An isoleucine on a β-strand marks this site on the YhbY family RNA-binding protein from a Candidatus Bathyarchaeota archaeon, offering both its backbone and its side chain to CDR3 of the starting nanobody. All structures and binding outcomes described here are computed predictions, not measurements.

Target sequence: MKKRTVRKTRRSQTGVEKPAVRIGKKGATDSVMKEIFKHLDKEETVKVKILRTALVDEGAENIAHKVAAATGAKIVQIRGHTFTLYLPKTAKKVFIRRSAE

Starting nanobody: EVQLVESGGGLVQPGGSLRLSCAASGFTFSDYAMSWVRQAPGKGLEWIGRIVISISADYNPSLKSLVTISRDNSKNTLYLQMNSLRAEDTATYYCARIRVSYDYSYSPLADLAYWGQGTTVTVSS

This is the structural model for those sequences.
Amino acid sequence: MKKRTVRKTRRSQTGVEKPAVRIGKKGATDSVMKEIFKHLDKEETVKVKILRTALVDEGAENIAHKVAAATGAKIVQIRGHTFTLYLPKTAKKVFIRRSAE
Amino acid sequence: EVQLVESGGGLVQPGGSLRLSCAASGFTFSDYAMSWVRQAPGKGLEWIGRIVISISADYNPSLKSLVTISRDNSKNTLYLQMNSLRAEDTATYYCARIRVSYDYSYSPLADLAYWGQGTTVTVSS
């Protein structure tokens, strides 16, 4: 029997629970994109909140798609007015530079 | 429908420079991050770098001093400038684009889904 209860799969309550970046009425500007990418580069993941003023002309899924396309990240969650992106560091790890000394 | 066509490869002497181009069609080029990847004969794929829509580039640290990625959105073209080339830079060079994924689980797959045919660079004297 499959569980039909609330699916508290998001009960992790830590790390990515609070948005690190917000998208306001100007949308996903170059400044916002750079901030998102810095979080992805450091932590492989970022949670973004879309303020109500950014939702006037388009939905959260479309905004998330534009940001993912621009950063090369995967969309791993869209919930209400937030979305979570993932960009693994595999390419960096595979090509580890020689000693910097 | 997504098409990527690399060009500009050829024979170049050690210490030389070369600029590769990637012509893009079938999608709104300016909306996508783009990558360069290379494969030396008999070797695996080596990621060179990526450029995002704000003209910010992120590079493989071992290649950063040798390469510059740029783009011209008005021409739907991605560029790779290579300098101080060595025999070990002999490879087939590919441009690539992601497929946007709506995966609700964490996946280590940041796969480049669309690839060009590649252009071959040979560094030899």
């Amino acid at each position: 029997m499959k569980k039909r209860t609330v699916r508290k799969t998001r009960r992790s309550q830590t790390g990515v629970e609070k948005p690190a970046v917000r998208i306001g009425k100007k949308g996903a500007t170059d400044s916002v994109m750079k901030e998102i990418f810095k979080h992805l580069d450091k932590e492989e993941t970022v949670k973004v909140k879309i303020l109500r003023t950014a939702l006037v002309d388009e939905g959260a899924e479309n905004i998330a798609h534009k940001v993912a396309a621009a950063t090369g990240a995967k969309i791993v969650q869209i919930r209400g007015h937030t979305f979570t992106l993932y960009l693994p560091k595999t390419a960096k790890k595979v090509f580890i530079r020689r000693s910097a000394e | 429908e997504v098409q990527l066509v690399e060009s500009g490869g050829g024979l170049v002497q050690p210490g030389g420079s070369l600029r590769l181009s990637c012509a893009a069609s079938g999608f709104t080029f300016s909306d996508y991050a783009m990558s360069w990847v290379r494969q030396a004969p008999g070797k695996g794929l080596e990621w060179i770098g990526r450029i995002v829509i704000s003209i910010s580039a992120d590079y493989n640290p071992s290649l950063k001093s040798l390469v510059t990625i740029s783009r011209d959105n008005s021409k739907n073209t991605l560029y790779l400038q290579m300098n101080s080339l060595r025999a070990e830079d002999t490879a087939t060079y590919y441009c690539a684009r992601i497929r946007v994924s709506y995966d609700y689980s964490y996946s280590p797959l940041a796969d480049l889904a669309y690839w060009g045919q590649g252009t071959t660079v040979t560094v030899s004297s």

Numbering is sequential along each chain and follows no antibody scheme. The isoleucine, target Ile75, forms a backbone hydrogen bond with binder Ser101, while binder Asp31 and Ala33 bond to the backbone of target Ala70 and Ala69 in a helix. Every replacement is made in the binder, on the best design so far.

## Variant 1: CDR3

In Tyr102→Trp/Asp103→Val/Ser107→Tyr, the original tyrosine lies against target His65, Ile75 and Ile78, while the other two residues only graze the strand. The variant greatly underperforms the starting design in silico and has no reliable pose. Tryptophan may be too large here, although the three effects cannot be separated.

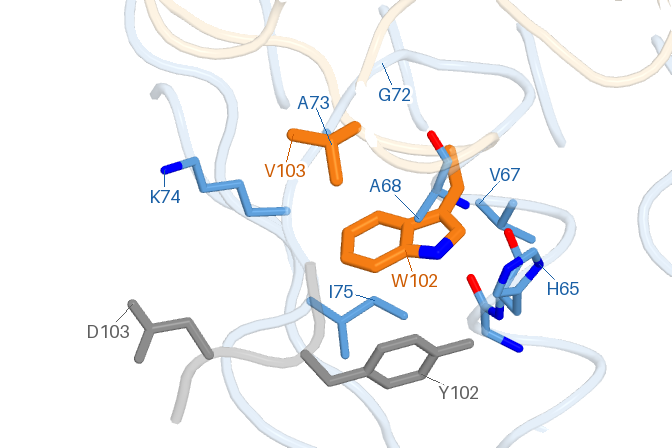
Tyr102→Trp/Asp103→Val overlaid on the earlier pose near target His65 and Ile75, with old side chains gray, new ones orange and target residues blue. Here and below, any dashes link polar atoms that lie close in one sampled model; the discussion ignores those that don't recur across predictions.

## Variant 2: CDR1 and CDR3

Tyr32→Leu/Leu109→Glu replaces a ring resting on target Ala69 and a leucine without a steady partner. It is predicted to weaken binding sharply. The binder's placement becomes uncertain, and either the lost ring or the added charge could be responsible.

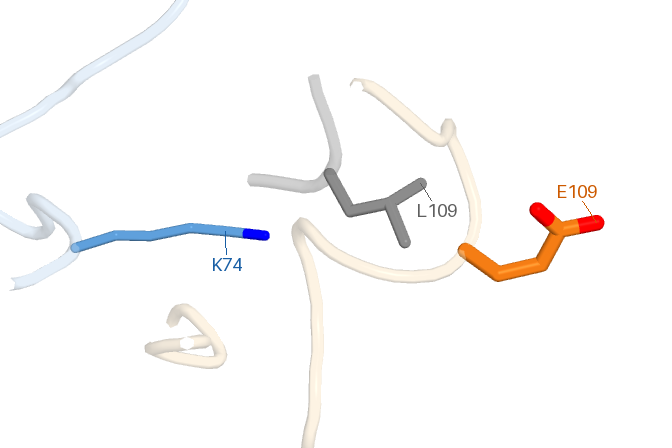
Leu109→Glu overlaid on the earlier pose beside target Lys74.

## Variant 3: position 32

Tyr32→Gly removes the side chain covering target Ala69. This variant underperforms in silico, with no dependable pose. A broad ring probably buries the small alanine well, whereas glycine leaves it exposed and may loosen CDR1.

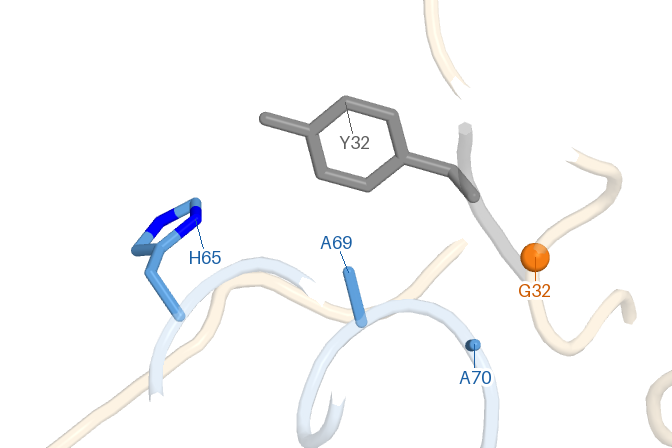
Tyr32→Gly with target His65, Ala69 and Ala70.

## Variant 4: position 103

Asp103→Gly removes a carboxylate from a residue that only brushes target Ile75 and Val76. The replacement is predicted to strengthen binding and is carried forward. Gly103 forms a backbone hydrogen bond with target Ile75, and binder Tyr102 gains a hydrogen bond to target His65. Glycine's conformational freedom plausibly lets the loop settle along the strand.

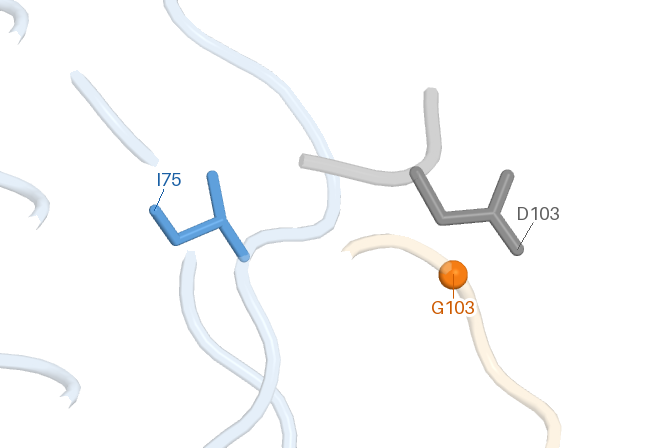
Asp103→Gly beside target Ile75.

## Variant 5: CDR2 and CDR3

Ile53→Leu/Ser105→Tyr alters an isoleucine touching target Ala70 and a serine whose backbone bonds to target Lys74. In silico, the pair heavily underperforms the Gly103 design. No trustworthy pose emerges, so contacts cannot identify the cause.

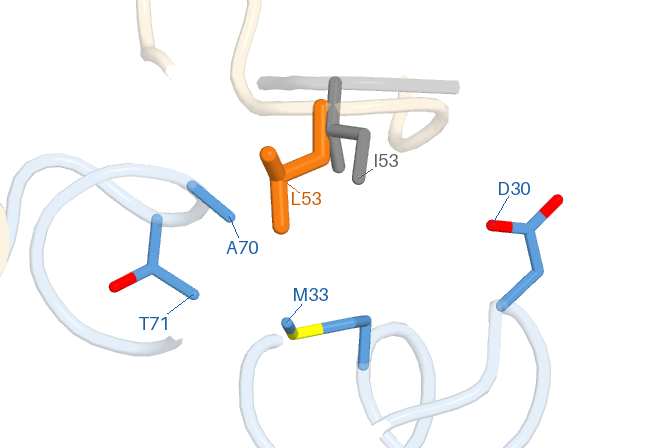
Ile53→Leu overlaid on the earlier pose near target Met33 and Ala70.

## Variant 6: position 105

Ser105→Tyr now appears alone, at the residue bonded to target Lys74. Predicted binding is much weaker, and the pose is unresolved. This replacement thus suffices for a loss like the preceding one. Because the bond uses the binder's backbone, the ring may act indirectly, by making the loop harder to seat.

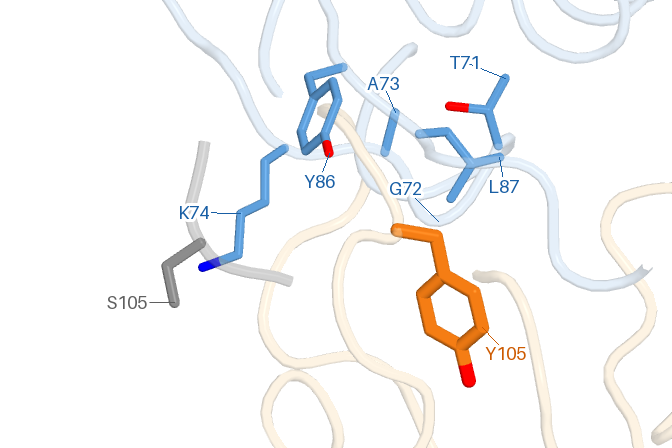
Ser105→Tyr overlaid on the earlier pose near target Lys74 and Tyr86.

## Variant 7: CDR2 and CDR3

In Ile55→Asp/Asp58→Ser/Ala110→Leu, the isoleucine contacts target Met33 and Lys34, the original aspartate hydrogen-bonds to target Thr90, and the alanine has no regular partner. The variant underperforms by a wide margin in silico and cannot be placed reliably. A charge beside methionine and the loss of the Thr90 bond are both possible causes.

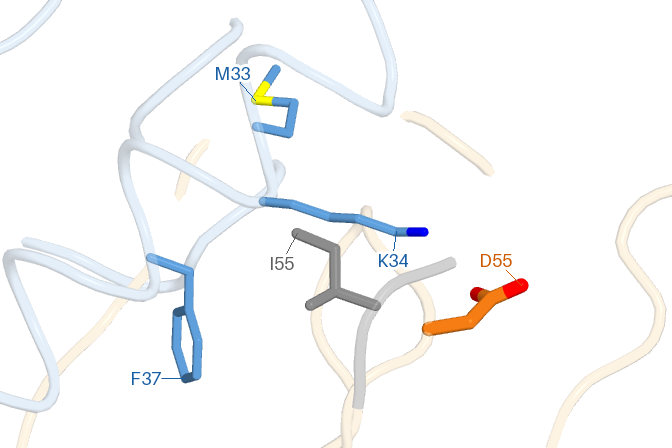
Ile55→Asp overlaid on the earlier pose near target Met33, Lys34 and Phe37.

## Variant 8: all three loops

Tyr32→Ser/Ile53→Val/Leu109→Val shrinks the residues on target Ala69 and Ala70, along with an unengaged leucine. The combination is predicted to weaken binding greatly. Val53 still meets target Ala70, Val109 reaches target Ile96, and binder Arg50 meets target Leu87. However, Ser32 scarcely reaches target Ala69, and binder Asp31 loses its backbone bond to Ala70. The loosened CDR1 seems to outweigh the added contacts.

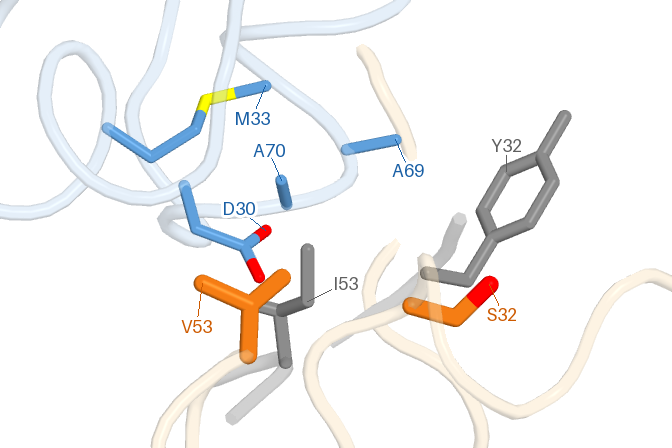
Tyr32→Ser/Ile53→Val with target Met33, Ala69 and Ala70.

## Variant 9: CDR2 and CDR3

Arg50→Tyr/Tyr59→Gln/Ile98→Asn changes an arginine skimming target Thr71, Leu87 and Thr90, a tyrosine without lasting contacts, and an isoleucine seated on target Ala69 and Gly72. Computed binding falls steeply, leaving no well-defined pose. A polar amide may suit the small nonpolar patch poorly, but its effect is not isolated.

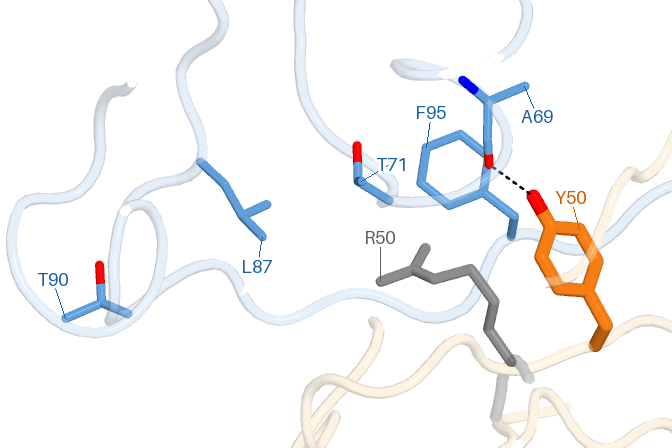
Arg50→Tyr with target Thr71, Leu87 and Thr90.

## Variant 10: CDR1 and CDR2

Tyr32→Met/Ile53→Val exchanges the side chains lying on target Ala69 and Ala70. It underperforms the best design so far in silico. Both contacts persist, and Val53 adds a backbone bond with target Ala70, so the contacts do not explain the loss.

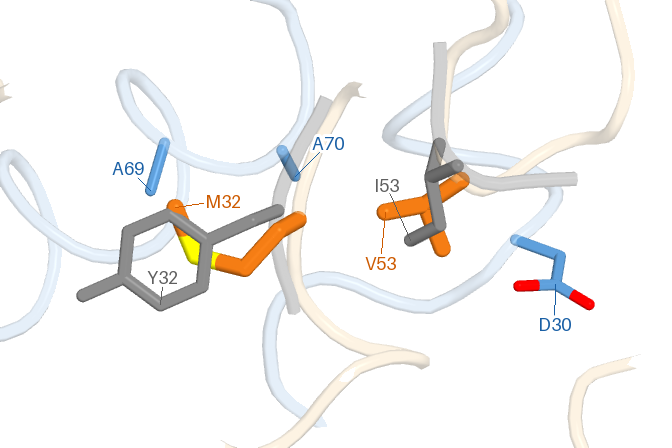
Tyr32→Met/Ile53→Val with target Asp30, Ala69 and Ala70.

## Variant 11: CDR2 and CDR3

Ile53→Leu/Pro108→Tyr replaces the isoleucine on target Ala70 and a proline that makes no consistent contact. The variant outperforms the Gly103 design in silico, and both replacements are kept. Leu53 spans target Met33, Lys34 and Ala70, while Tyr108 lies against target Thr90, Lys93 and Phe95. Each probably buries more surface, although neither can be credited alone.

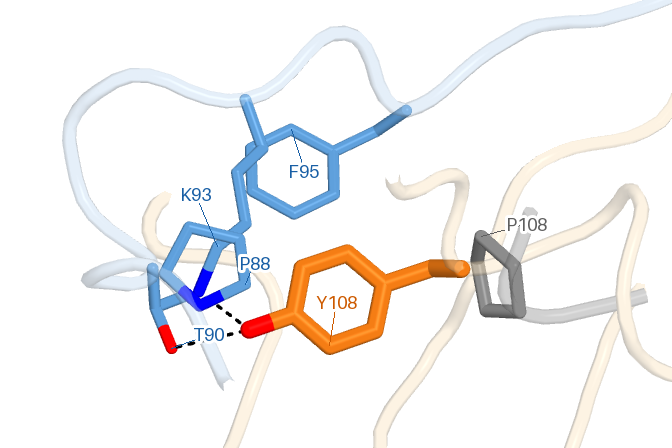
Pro108→Tyr with target Thr90, Lys93 and Phe95.

## Variant 12: CDR3

Gly103→Asp/Tyr108→Pro restores two starting residues, replacing the glycine bonded to target Ile75 and the ring on target Thr90, Lys93 and Phe95. The reversion is predicted to weaken binding. Asp103 merely grazes target Lys74, and Pro108 has no stable partner. Binder Leu53 also loses its packing against target Ala70, and Tyr102 loses its bond to target His65 and its contact with Ile78. These two positions may therefore help seat other parts of the binder.

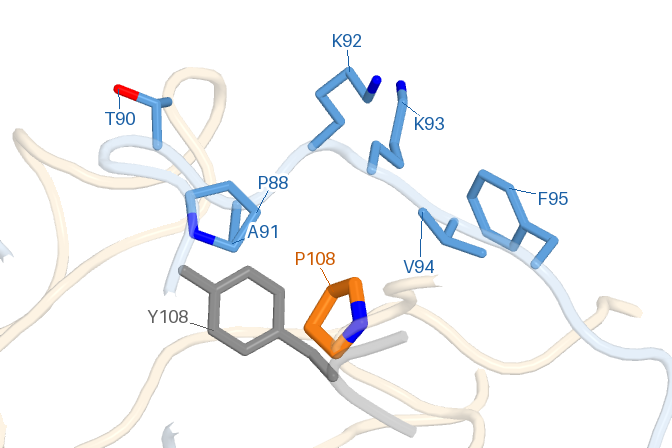
Tyr108→Pro with target Thr90, Lys93 and Phe95.

## Variant 13: position 106

Tyr106→Asn replaces a residue that hydrogen-bonds to the backbone of target Gly72 and nestles among target Lys74, Tyr86, Leu87 and Pro88. The variant severely underperforms in silico. Asn106 holds no steady contact and the pose shifts, costing binder Ile55, Tyr102 and Ser105 their respective interactions with target Lys34, Ile78 and Lys74. Tyrosine appears to be an anchor whose reach and surface a short amide cannot match.

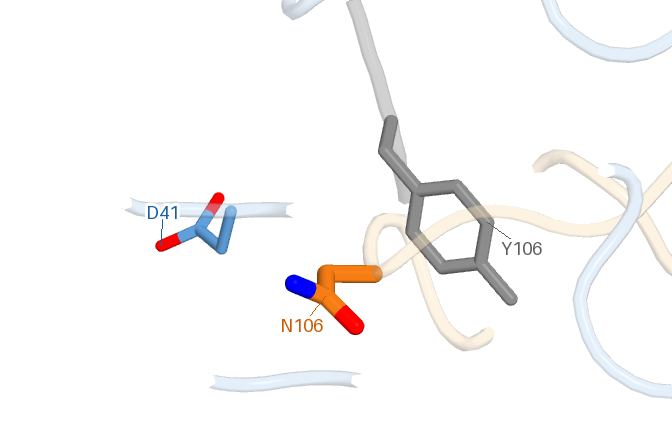
Tyr106→Asn near target Asp41, with the earlier binder overlaid on the new pose.

## Variant 14: CDR2 and CDR3

In Leu53→Val/Ala57→Thr/Ser105→Tyr, the leucine touches target Met33, Lys34 and Ala70, the alanine is unengaged, and the serine bonds to target Lys74. Binding is predicted to weaken. Val53 no longer reaches target Lys34, Thr57 remains unengaged, and Tyr105 keeps the backbone bond, while binder Leu45 gains target Ile96. Shorter reach at 53 or loop strain from the ring at 105 could account for the loss.

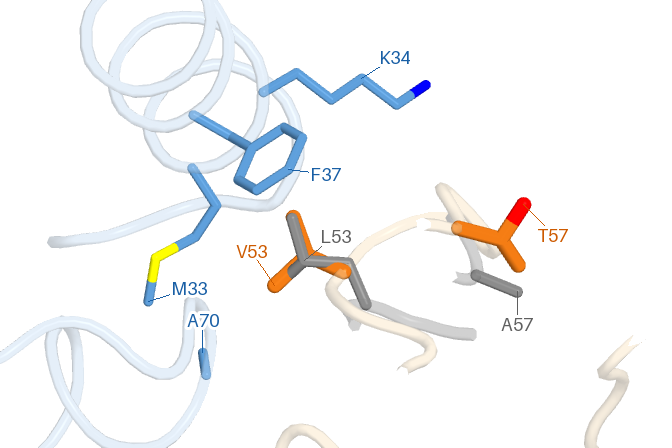
Leu53→Val/Ala57→Thr with target Met33, Lys34, Phe37 and Ala70.

## Variant 15: CDR2 and CDR3

Ser56→Leu/Ser101→Arg enlarges one serine lying on target Phe37 and another bonded to target Ile75. Predicted binding is essentially unchanged, and the pair is not retained. Both interactions survive, as might be expected at 101, where the bond joins two backbones. Binder Leu53 gains target Phe37 and a backbone bond with Ala70, perhaps offset by binder Ile55 losing target Lys34.

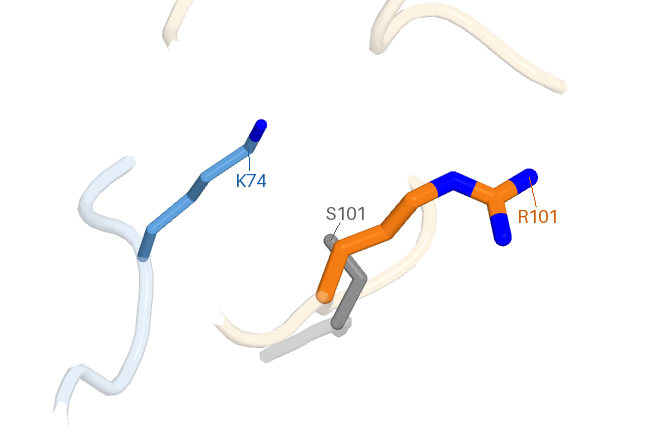
Ser101→Arg beside target Lys74.

## Variant 16: all three loops

Asp31→Ala/Ser56→Ile/Tyr104→Phe changes residues that respectively bond to target Ala70, touch target Phe37, and rest on target Val76 and Tyr86. This variant outperforms the best design so far in silico and is adopted. All those contacts remain, and Phe104 adds target Thr45. Binder Leu53 and Ile55 gain and lose the same contacts as in variant 15, so that rearrangement alone is unlikely to explain the gain. Less polar side chains may be easier to bury, but their individual contributions are unknown.

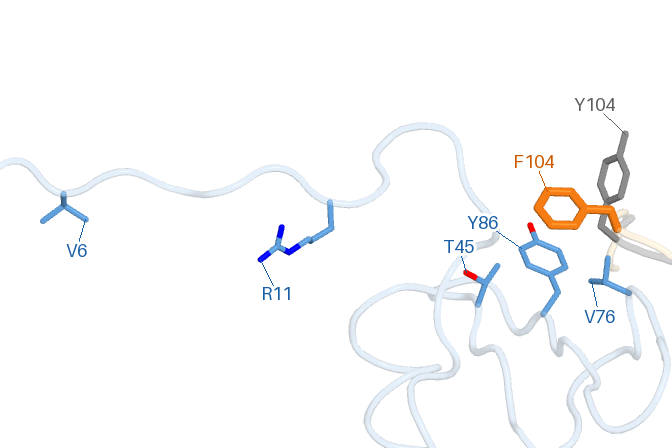
Tyr104→Phe with target Thr45, Val76 and Tyr86.

## Final design and target preferences

Variant 16 is the best overall and far outperforms the starting nanobody in silico. It carries Asp31→Ala/Ile53→Leu/Ser56→Ile/Asp103→Gly/Tyr104→Phe/Pro108→Tyr.

Final sequence: EVQLVESGGGLVQPGGSLRLSCAASGFTFSAYAMSWVRQAPGKGLEWIGRIVLSIIADYNPSLKSLVTISRDNSKNTLYLQMNSLRAEDTATYYCARIRVSYGFSYSYLADLAYWGQGTTVTVSS

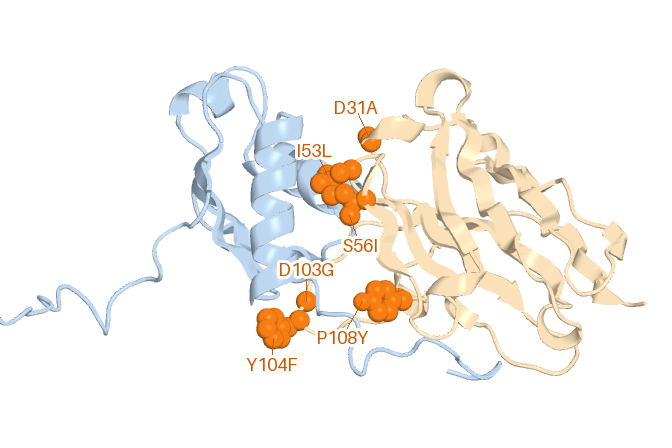
The final complex, with the target pale blue, the binder pale orange and side chains that differ from the start as orange spheres.

The predictions favor a CDR3 that pairs its backbone with target Ile75 through binder positions 101 and 103, with glycine at 103 and a small serine at 105. Aromatic residues surround this pairing: Tyr102 against target His65 and Ile78, Phe104 over target Val76, Tyr108 along target Thr90 and Lys93, and Tyr106 anchored between target Lys74 and Tyr86.

On the helices, they favor binder Tyr32 and Ile98 over target Ala69, backbone bonds from CDR1, and aliphatic side chains at 53 and 56 against the target patch formed by Met33, Phe37 and Ala70. Single replacements argue against removing the rings at 32 and 106, or placing aspartate at 103 or tyrosine at 105. Combined replacements suggest, less firmly, avoiding valine at 53, a charge at 55 and a polar residue at 98.